# A nanobody against a FeoA-like domain

How does a binder grip a surface where charged side chains alternate with small nonpolar patches, and short strands give way to loops? Charges need partners, greasy groups need cover, and any backbone group that is buried needs a hydrogen bond to replace the water it loses. That is the problem posed by this site on a ferrous iron transporter FeoA-like domain-containing protein from Chromatiaceae. Every structure here is a computer model, and every effect on binding is predicted from such models, not measured.

Target sequence: MDQRVSTSLTLAQLPVGACAVVTRIVGGHELHRKLRGLGIRLGTELRVEHRRGSGLVVSAGNTRIALGGGIVEKLTVSRLDQPS

Starting nanobody: QVQLVETGGGSVQAGDSLTLSCAASERISSFYRIGWYRQVPGKEREPVAALTVEHGITNYADSVEGRFTISRDNAKNTMYLRMSSLKPEDTAVYYCAAKILHRGGIFDEYWGQGTQVTVSS

Modelled complex:
Amino acid sequence: MDQRVSTSLTLAQLPVGACAVVTRIVGGHELHRKLRGLGIRLGTELRVEHRRGSGLVVSAGNTRIALGGGIVEKLTVSRLDQPS
Amino acid sequence: QVQLVETGGGSVQAGDSLTLSCAASERISSFYRIGWYRQVPGKEREPVAALTVEHGITNYADSVEGRFTISRDNAKNTMYLRMSSLKPEDTAVYYCAAKILHRGGIFDEYWGQGTQVTVSS
């Protein structure tokens, strides 16, 4: 099949309650370090807990993390809670 | 039912290297995540290394980063943990694990029986 793979889904696009895994962080080393300090890196599993302005509160394991709108647009994710 | 079979454990001295293998009864390319965990008696099992299969993303515990490498050979349906610069605190039972993602976001999780790694000072 010679079809394009579906375009990336950002964390900002997820509804409340969605579960996903972080597949890409669009940014430089400083953003990666900041997110790692918050417990978020490639492969981190997140659940969207609720909206907060243009940002989100997510959970990673037992930790809740508040992410601003600029950050949630830079995280590419793959959903884990959808039908195949 | 997925079966996972570990090999390669043993006793070594501090500073040595050791490679663990885990053969899977199903295609590793179809799994969501594969990984290695370890457990010291009296403590909870802790993650050591993980590979998110589709995206090739690896994660390591801080205590092993730079020393351990997870890898796989899809043709052999085998995952590996190459451990270098081993320390006495790496002594544990090591388990391989696989997660399979099913319809509706449901995971099945499978574990090997574990293999002992002992590192003497």

Residues are numbered sequentially along each chain, without an antibody numbering scheme. Each round makes replacements in the nanobody and is compared with the current lead, the best design so far.

## The CDR2 and CDR3 loops

Round 1. In the nanobody's CDR2, H55 rests against target T23, while N59 lies against target R41 and hydrogen-bonds to the backbone of target L42. What does H55Y/N59T do?

Result: the predicted effect is strongly negative, and the starting design remains the lead. The complex has no reliable modelled arrangement. Threonine may be too short to make asparagine's backbone bond, though the tyrosine could also contribute.

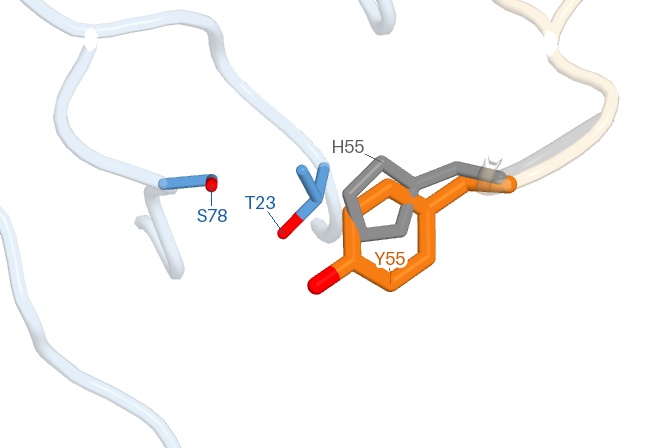
H55Y overlaid on the earlier pose near T23 and S78, with the old side chain gray, the new one orange and target residues blue. Throughout, dashed lines are the polar contacts of just the one model drawn; the description keeps to bonds found in a majority of the models.

Round 2. T52 in CDR2 only grazes target G43, and L101 in CDR3 sits against target L80. How does T52L/L101R fare?

Result: it is predicted to bind better and becomes the current lead. L52 covers target V21 and G43. R101 keeps the L80 contact and hydrogen-bonds to the backbone of target R79, L80 and Q82, a natural job for a long side chain rich in hydrogen-bond donors. The nanobody shifts: its N59 gains a hydrogen bond to target R41, its K99 forms a salt bridge with target E45, and its R33 loses a bond to the target's G43 backbone. Either replacement could supply the gain.

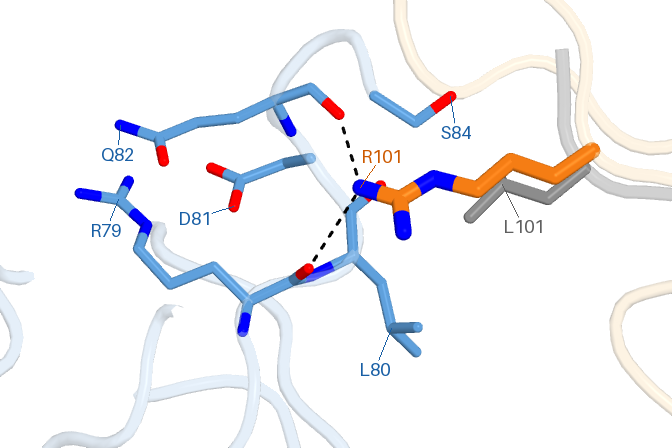
L101R beside target R79, L80, D81 and Q82.

Round 3. I57 in CDR2 nestles against target T23 and L42, while G105 in CDR3 brushes target L80. What follows from I57L/G105D?

Result: this pair is predicted to be highly deleterious and is dropped. No trustworthy pose emerges. Leucine branches differently from isoleucine and may fit poorly, or the aspartate may be repelled by nearby target D81.

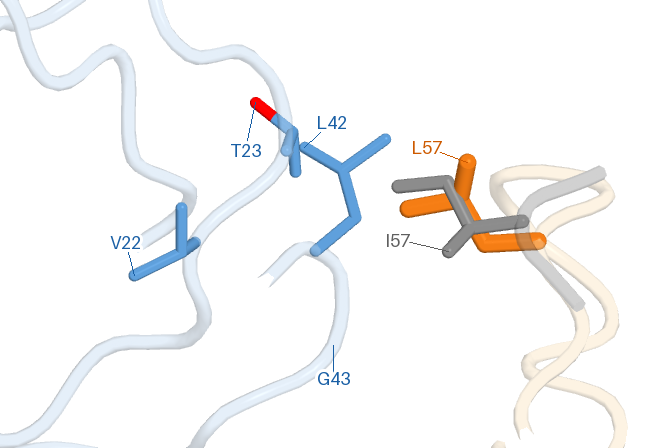
I57L among target V22, T23, L42 and G43.

## CDR1 and the partners of target R41 and E45

Round 4. Y32 in CDR1 hydrogen-bonds to target E45 and leans on both E45 and L80. N59 now hydrogen-bonds to target R41 as well as the L42 backbone. What happens with Y32D/N59V?

Result: the variant is predicted to bind much worse, so the lead stands. Its placement on the target is uncertain. Both changes are suspect, since aspartate would put a negative charge near target E45 and valine's side chain cannot hydrogen-bond.

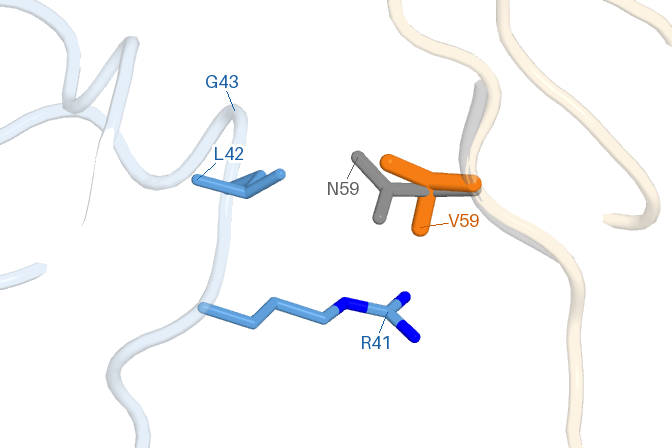
N59V overlaid on the earlier pose beside target R41, L42 and G43.

Round 5. N59 bonds to target R41 and L42, and K99 in CDR3 pairs with target E45. How does N59I/K99N compare?

Result: the predicted effect is sharply negative, and neither replacement is kept. The model finds no dependable docking. A plausible cause is the joint removal of the hydrogen-bonding amide at 59 and the positive charge at 99.

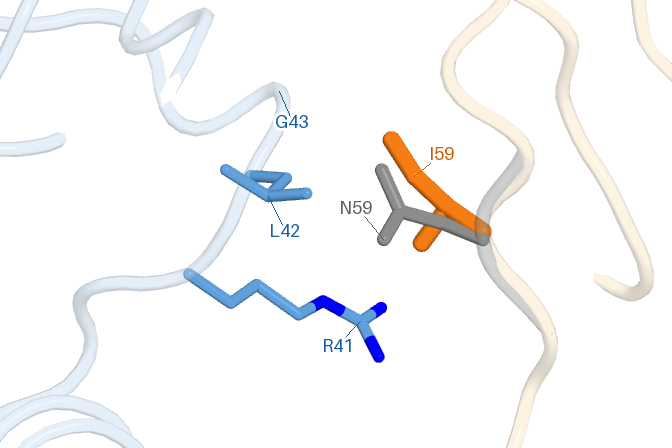
N59I overlaid on the earlier pose next to target R41, L42 and G43.

Round 6. Y32 meets target E45 and L80, and N59 meets target R41 and L42. What about Y32H/N59V, with a polar ring at 32?

Result: this too is predicted to bind far worse and is set aside, again without a credible pose. Histidine avoids the charge repulsion proposed in round 4, so suspicion falls on the shared N59V, although Y32 may itself be hard to replace.

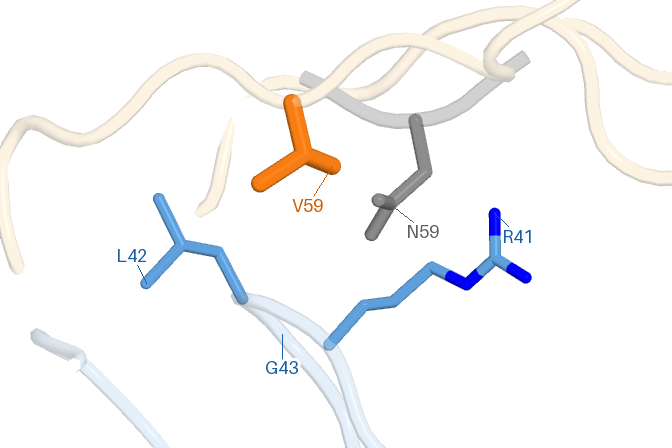
N59V with target R41, L42 and G43.

## CDR3 and the target's C-terminal loop

Round 7. In CDR3, I100 has no consistent contact with the target, and G104 just reaches target P83. What does I100V/G104P bring?

Result: the pair is predicted to be beneficial and joins the lead. V100 still has no stable partner, but P104 lies along target D81, Q82 and P83. The nanobody's G105 gains a backbone-to-backbone hydrogen bond with target L80, while its R101 stops packing there and retains the Q82 backbone bond. Proline is the likelier contributor, offering a contact surface and probably stiffening the loop.

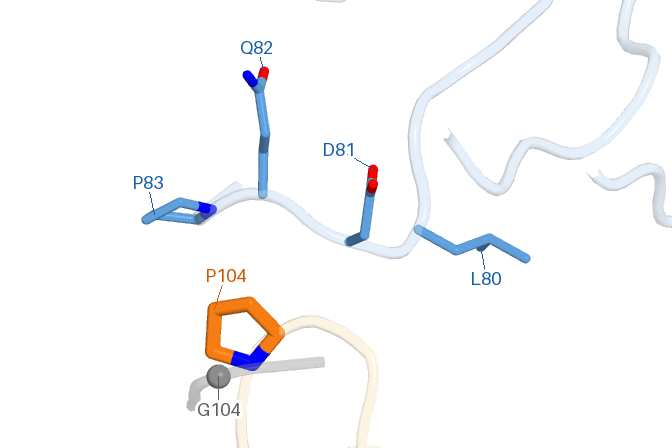
G104P beside target L80, D81, Q82 and P83.

Round 8. R101 bonds to the backbone of target Q82, and P104 touches target D81 through P83. What if R101L/P104G restores both starting residues?

Result: the predicted effect is negative, and the lead is unchanged. L101 merely skims target L80, and G104 hardly reaches target Q82. Losing the arginine's hydrogen bond along with the proline's surface probably loosens CDR3.

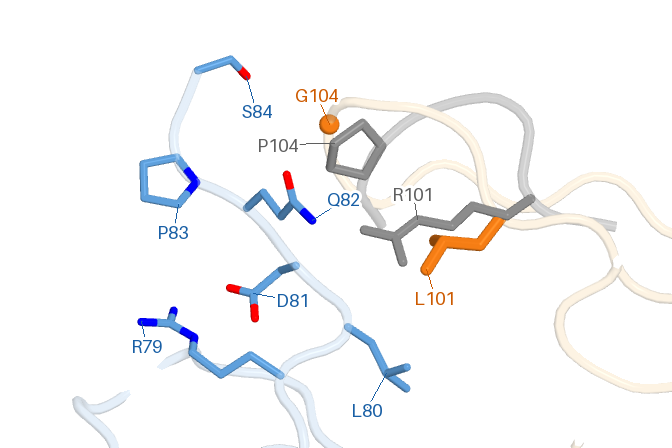
R101L/P104G along the target stretch from R79 to S84.

Round 9. H55 contacts target T23, and R101 bonds to the target's Q82 backbone. How does H55L/R101Y perform?

Result: it is predicted to bind much worse and goes no further. L55 still meets target T23, but Y101 finds no lasting partner. The nanobody's L52 also comes away from target V21 and G43, and its I57 from target T23. Tyrosine seems a poor substitute for arginine's flexible reach, though the loosening of CDR2 could stem from either change.

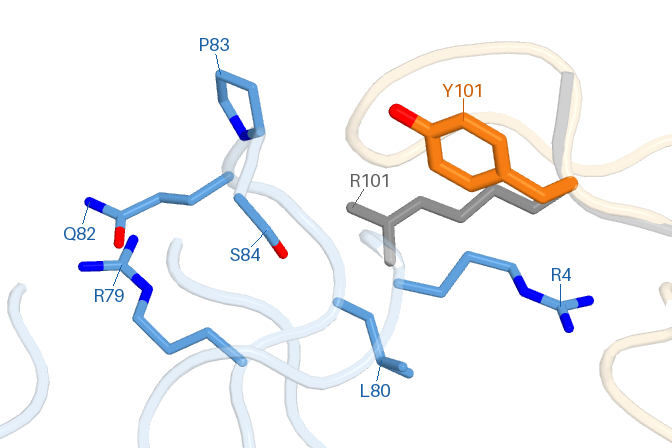
R101Y near target R79, L80, Q82 and P83.

Round 10. R33 in CDR1 forms a salt bridge with target E45, and R101 reaches the target's Q82 backbone. What is the effect of R33N/R101Q, which swaps both arginines for neutral amides?

Result: the pair is predicted to be deleterious and is discarded. Q101 bonds to the backbone of target L80, but N33 makes no persistent contact. The nanobody's K99 also loses target E45, and its L52 loses target G43. Leaving E45 without a positive partner is a likely cost.

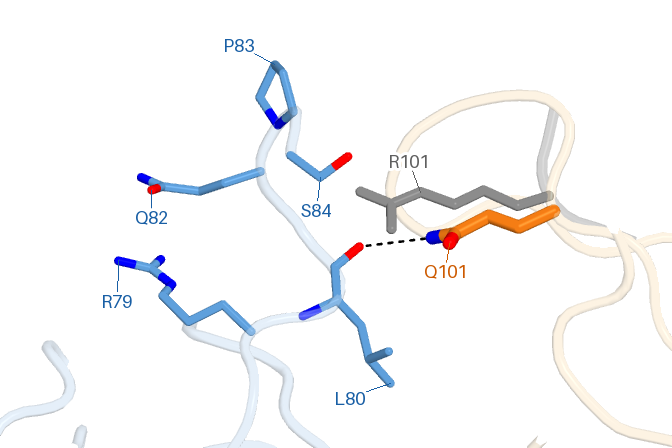
R101Q near target R79, L80, Q82 and P83.

## The target's strands and flanking loops

Round 11. H55 lies on target T23, and K99 pairs with target E45. Where does H55Y/K99R leave the design?

Result: it is predicted to bind worse, so the lead stays. Y55 keeps target T23 and adds packing and a hydrogen bond with target S78, while R99 preserves the salt bridge. These contacts do not explain the decline. Tyrosine at 55 does allow a pose in this background, which hints that N59T was the larger problem in round 1.

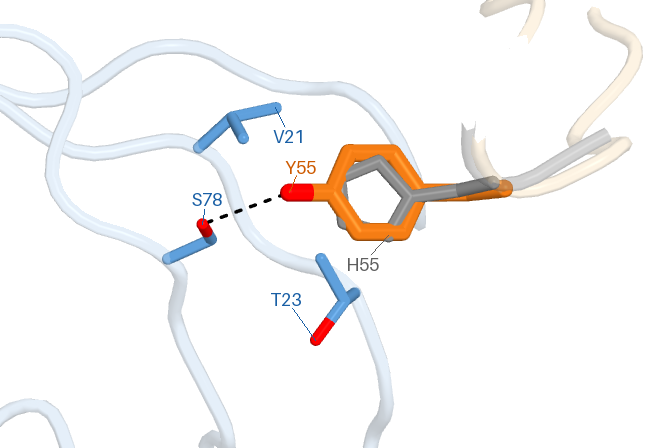
H55Y with target V21, T23 and S78.

Round 12. L52 covers target V21 and G43, and N59 bonds to target R41 and L42. What comes of placing rings at both positions with L52W/N59H?

Result: the predicted effect is strongly negative, and the lead holds. No convincing complex is modelled. Tryptophan may crowd the small patch, and histidine may be unable to match asparagine's bonding geometry.

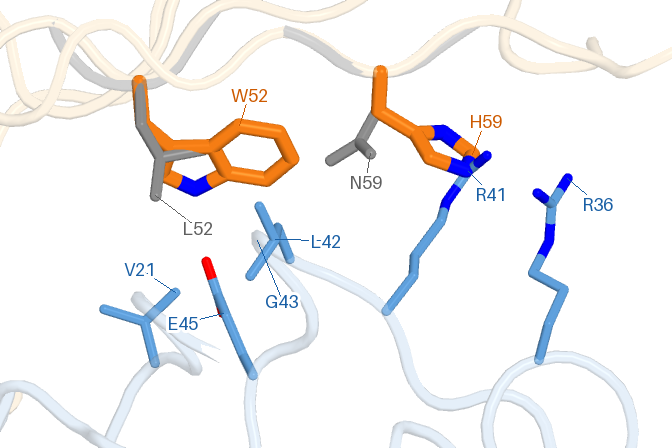
L52W/N59H overlaid on the earlier pose near target V21, R41, L42 and G43.

Round 13. L52 meets target V21 and G43, and P104 lines target D81 through P83. How does L52M/P104S do?

Result: the variant is predicted to bind worse and is not carried forward. M52 touches only target G43, and S104 makes glancing contact with target P83. The nanobody's G105 loses its backbone bond to target L80, although its R101 regains packing on L80 and a bond to the target's R79 backbone. The poorer fit at 52 and 104 apparently outweighs these gains.

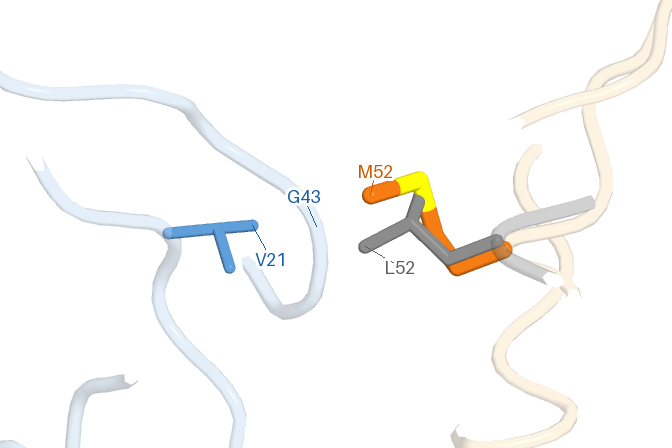
L52M beside target V21 and G43.

Round 14. G105 makes a backbone-to-backbone bond with target L80, while E109, also in CDR3, has no regular target contact. What does G105N/E109T change?

Result: the predicted effect is positive, and this design becomes the lead. N105 keeps the backbone bond and adds packing against target C19 and D81, and the nanobody's R101 settles back onto target L80. T109 has no consistent partner. The neutral asparagine probably fills unused space, though removing the charge at 109 may also help.

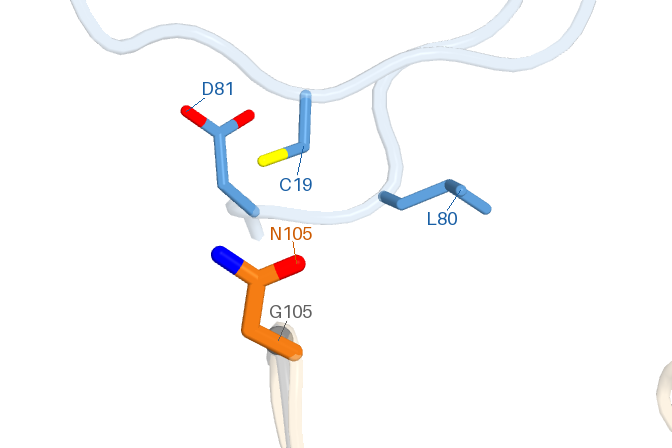
G105N among target C19, L80 and D81.

Round 15. I57 rests on target T23 and L42, and P104 on target D81 through P83. What does I57K/P104T do to the complex?

Result: it is predicted to be severely deleterious, and the lead is retained. The binding pose is unresolved. Lysine would bring charge to a largely nonpolar contact, and threonine lacks proline's ring, so either could be responsible.

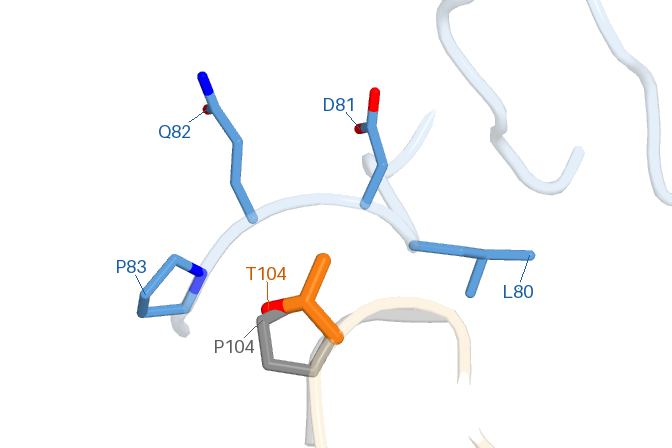
P104T overlaid on the earlier pose beside target L80, D81, Q82 and P83.

Round 16. L52 covers target V21 and G43, while R101 packs against target L80 and bonds to the backbone of L80 and Q82. How does L52V/R101Y compare?

Result: it is predicted to bind far worse and is not adopted. The model cannot place it with confidence. Valine may fall short of the patch, much as the original threonine did, and tyrosine probably cannot reproduce arginine's backbone bonds.

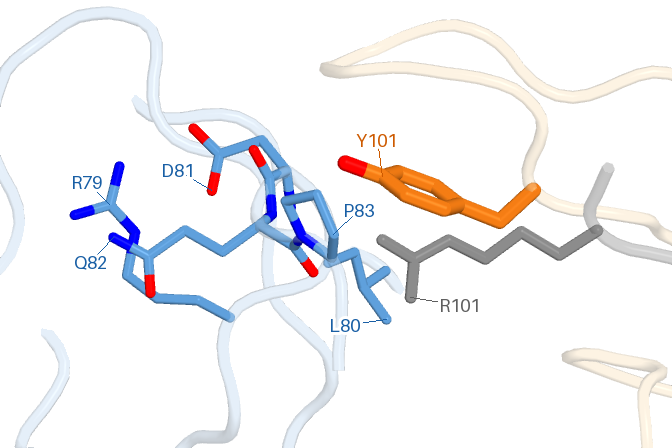
R101Y near the target stretch from R79 to P83.

## The whole interface

The best design is the one from round 14, carrying T52L/I100V/L101R/G104P/G105N/E109T. It is predicted to bind far better than the start, and its interface is modelled with confidence.

Final nanobody: QVQLVETGGGSVQAGDSLTLSCAASERISSFYRIGWYRQVPGKEREPVAALLVEHGITNYADSVEGRFTISRDNAKNTMYLRMSSLKPEDTAVYYCAAKVRHRPNIFDTYWGQGTQVTVSS

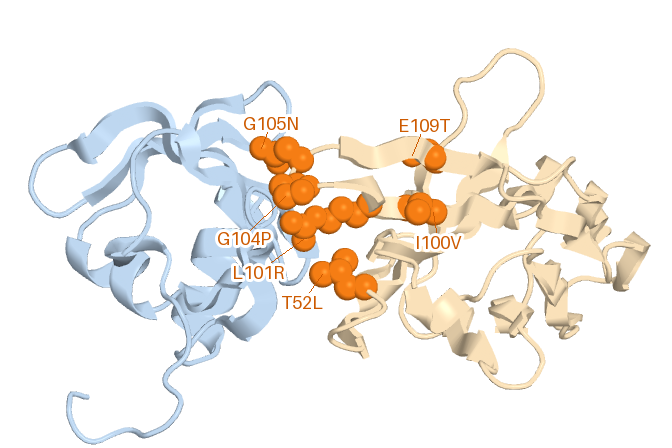
The final complex, with the target pale blue, the nanobody pale orange and side chains that differ from the start as orange spheres.

What, then, does this target want? Replacements always came in pairs, so preferences at single positions are inferences. Along the target's C-terminal loop, the predictions favor a CDR3 with arginine at 101 to bond to the backbone, proline at 104 to lie against D81 through P83, and a small neutral amide at 105 beside C19 and D81. The nanobody's F107 adds cover for target L80.

In CDR2, they favor leucine at 52 over target V21 and G43, histidine at 55 and isoleucine at 57 against target T23, and asparagine at 59 to bond to the target's L42 backbone. Target E45 is best served in the models by the nanobody's hydrogen-bonding Y32 and positive R33 and K99. Framework Y60 and D62, never varied, engage target R41 and R36 respectively.

The predictions argue against replacing N59 or I57, since every variant that did so lacked a reliable pose. They also disfavor tyrosine at 101, giving up proline at 104, changing the size or shape of the leucine at 52, and removing the positive charges that face target E45.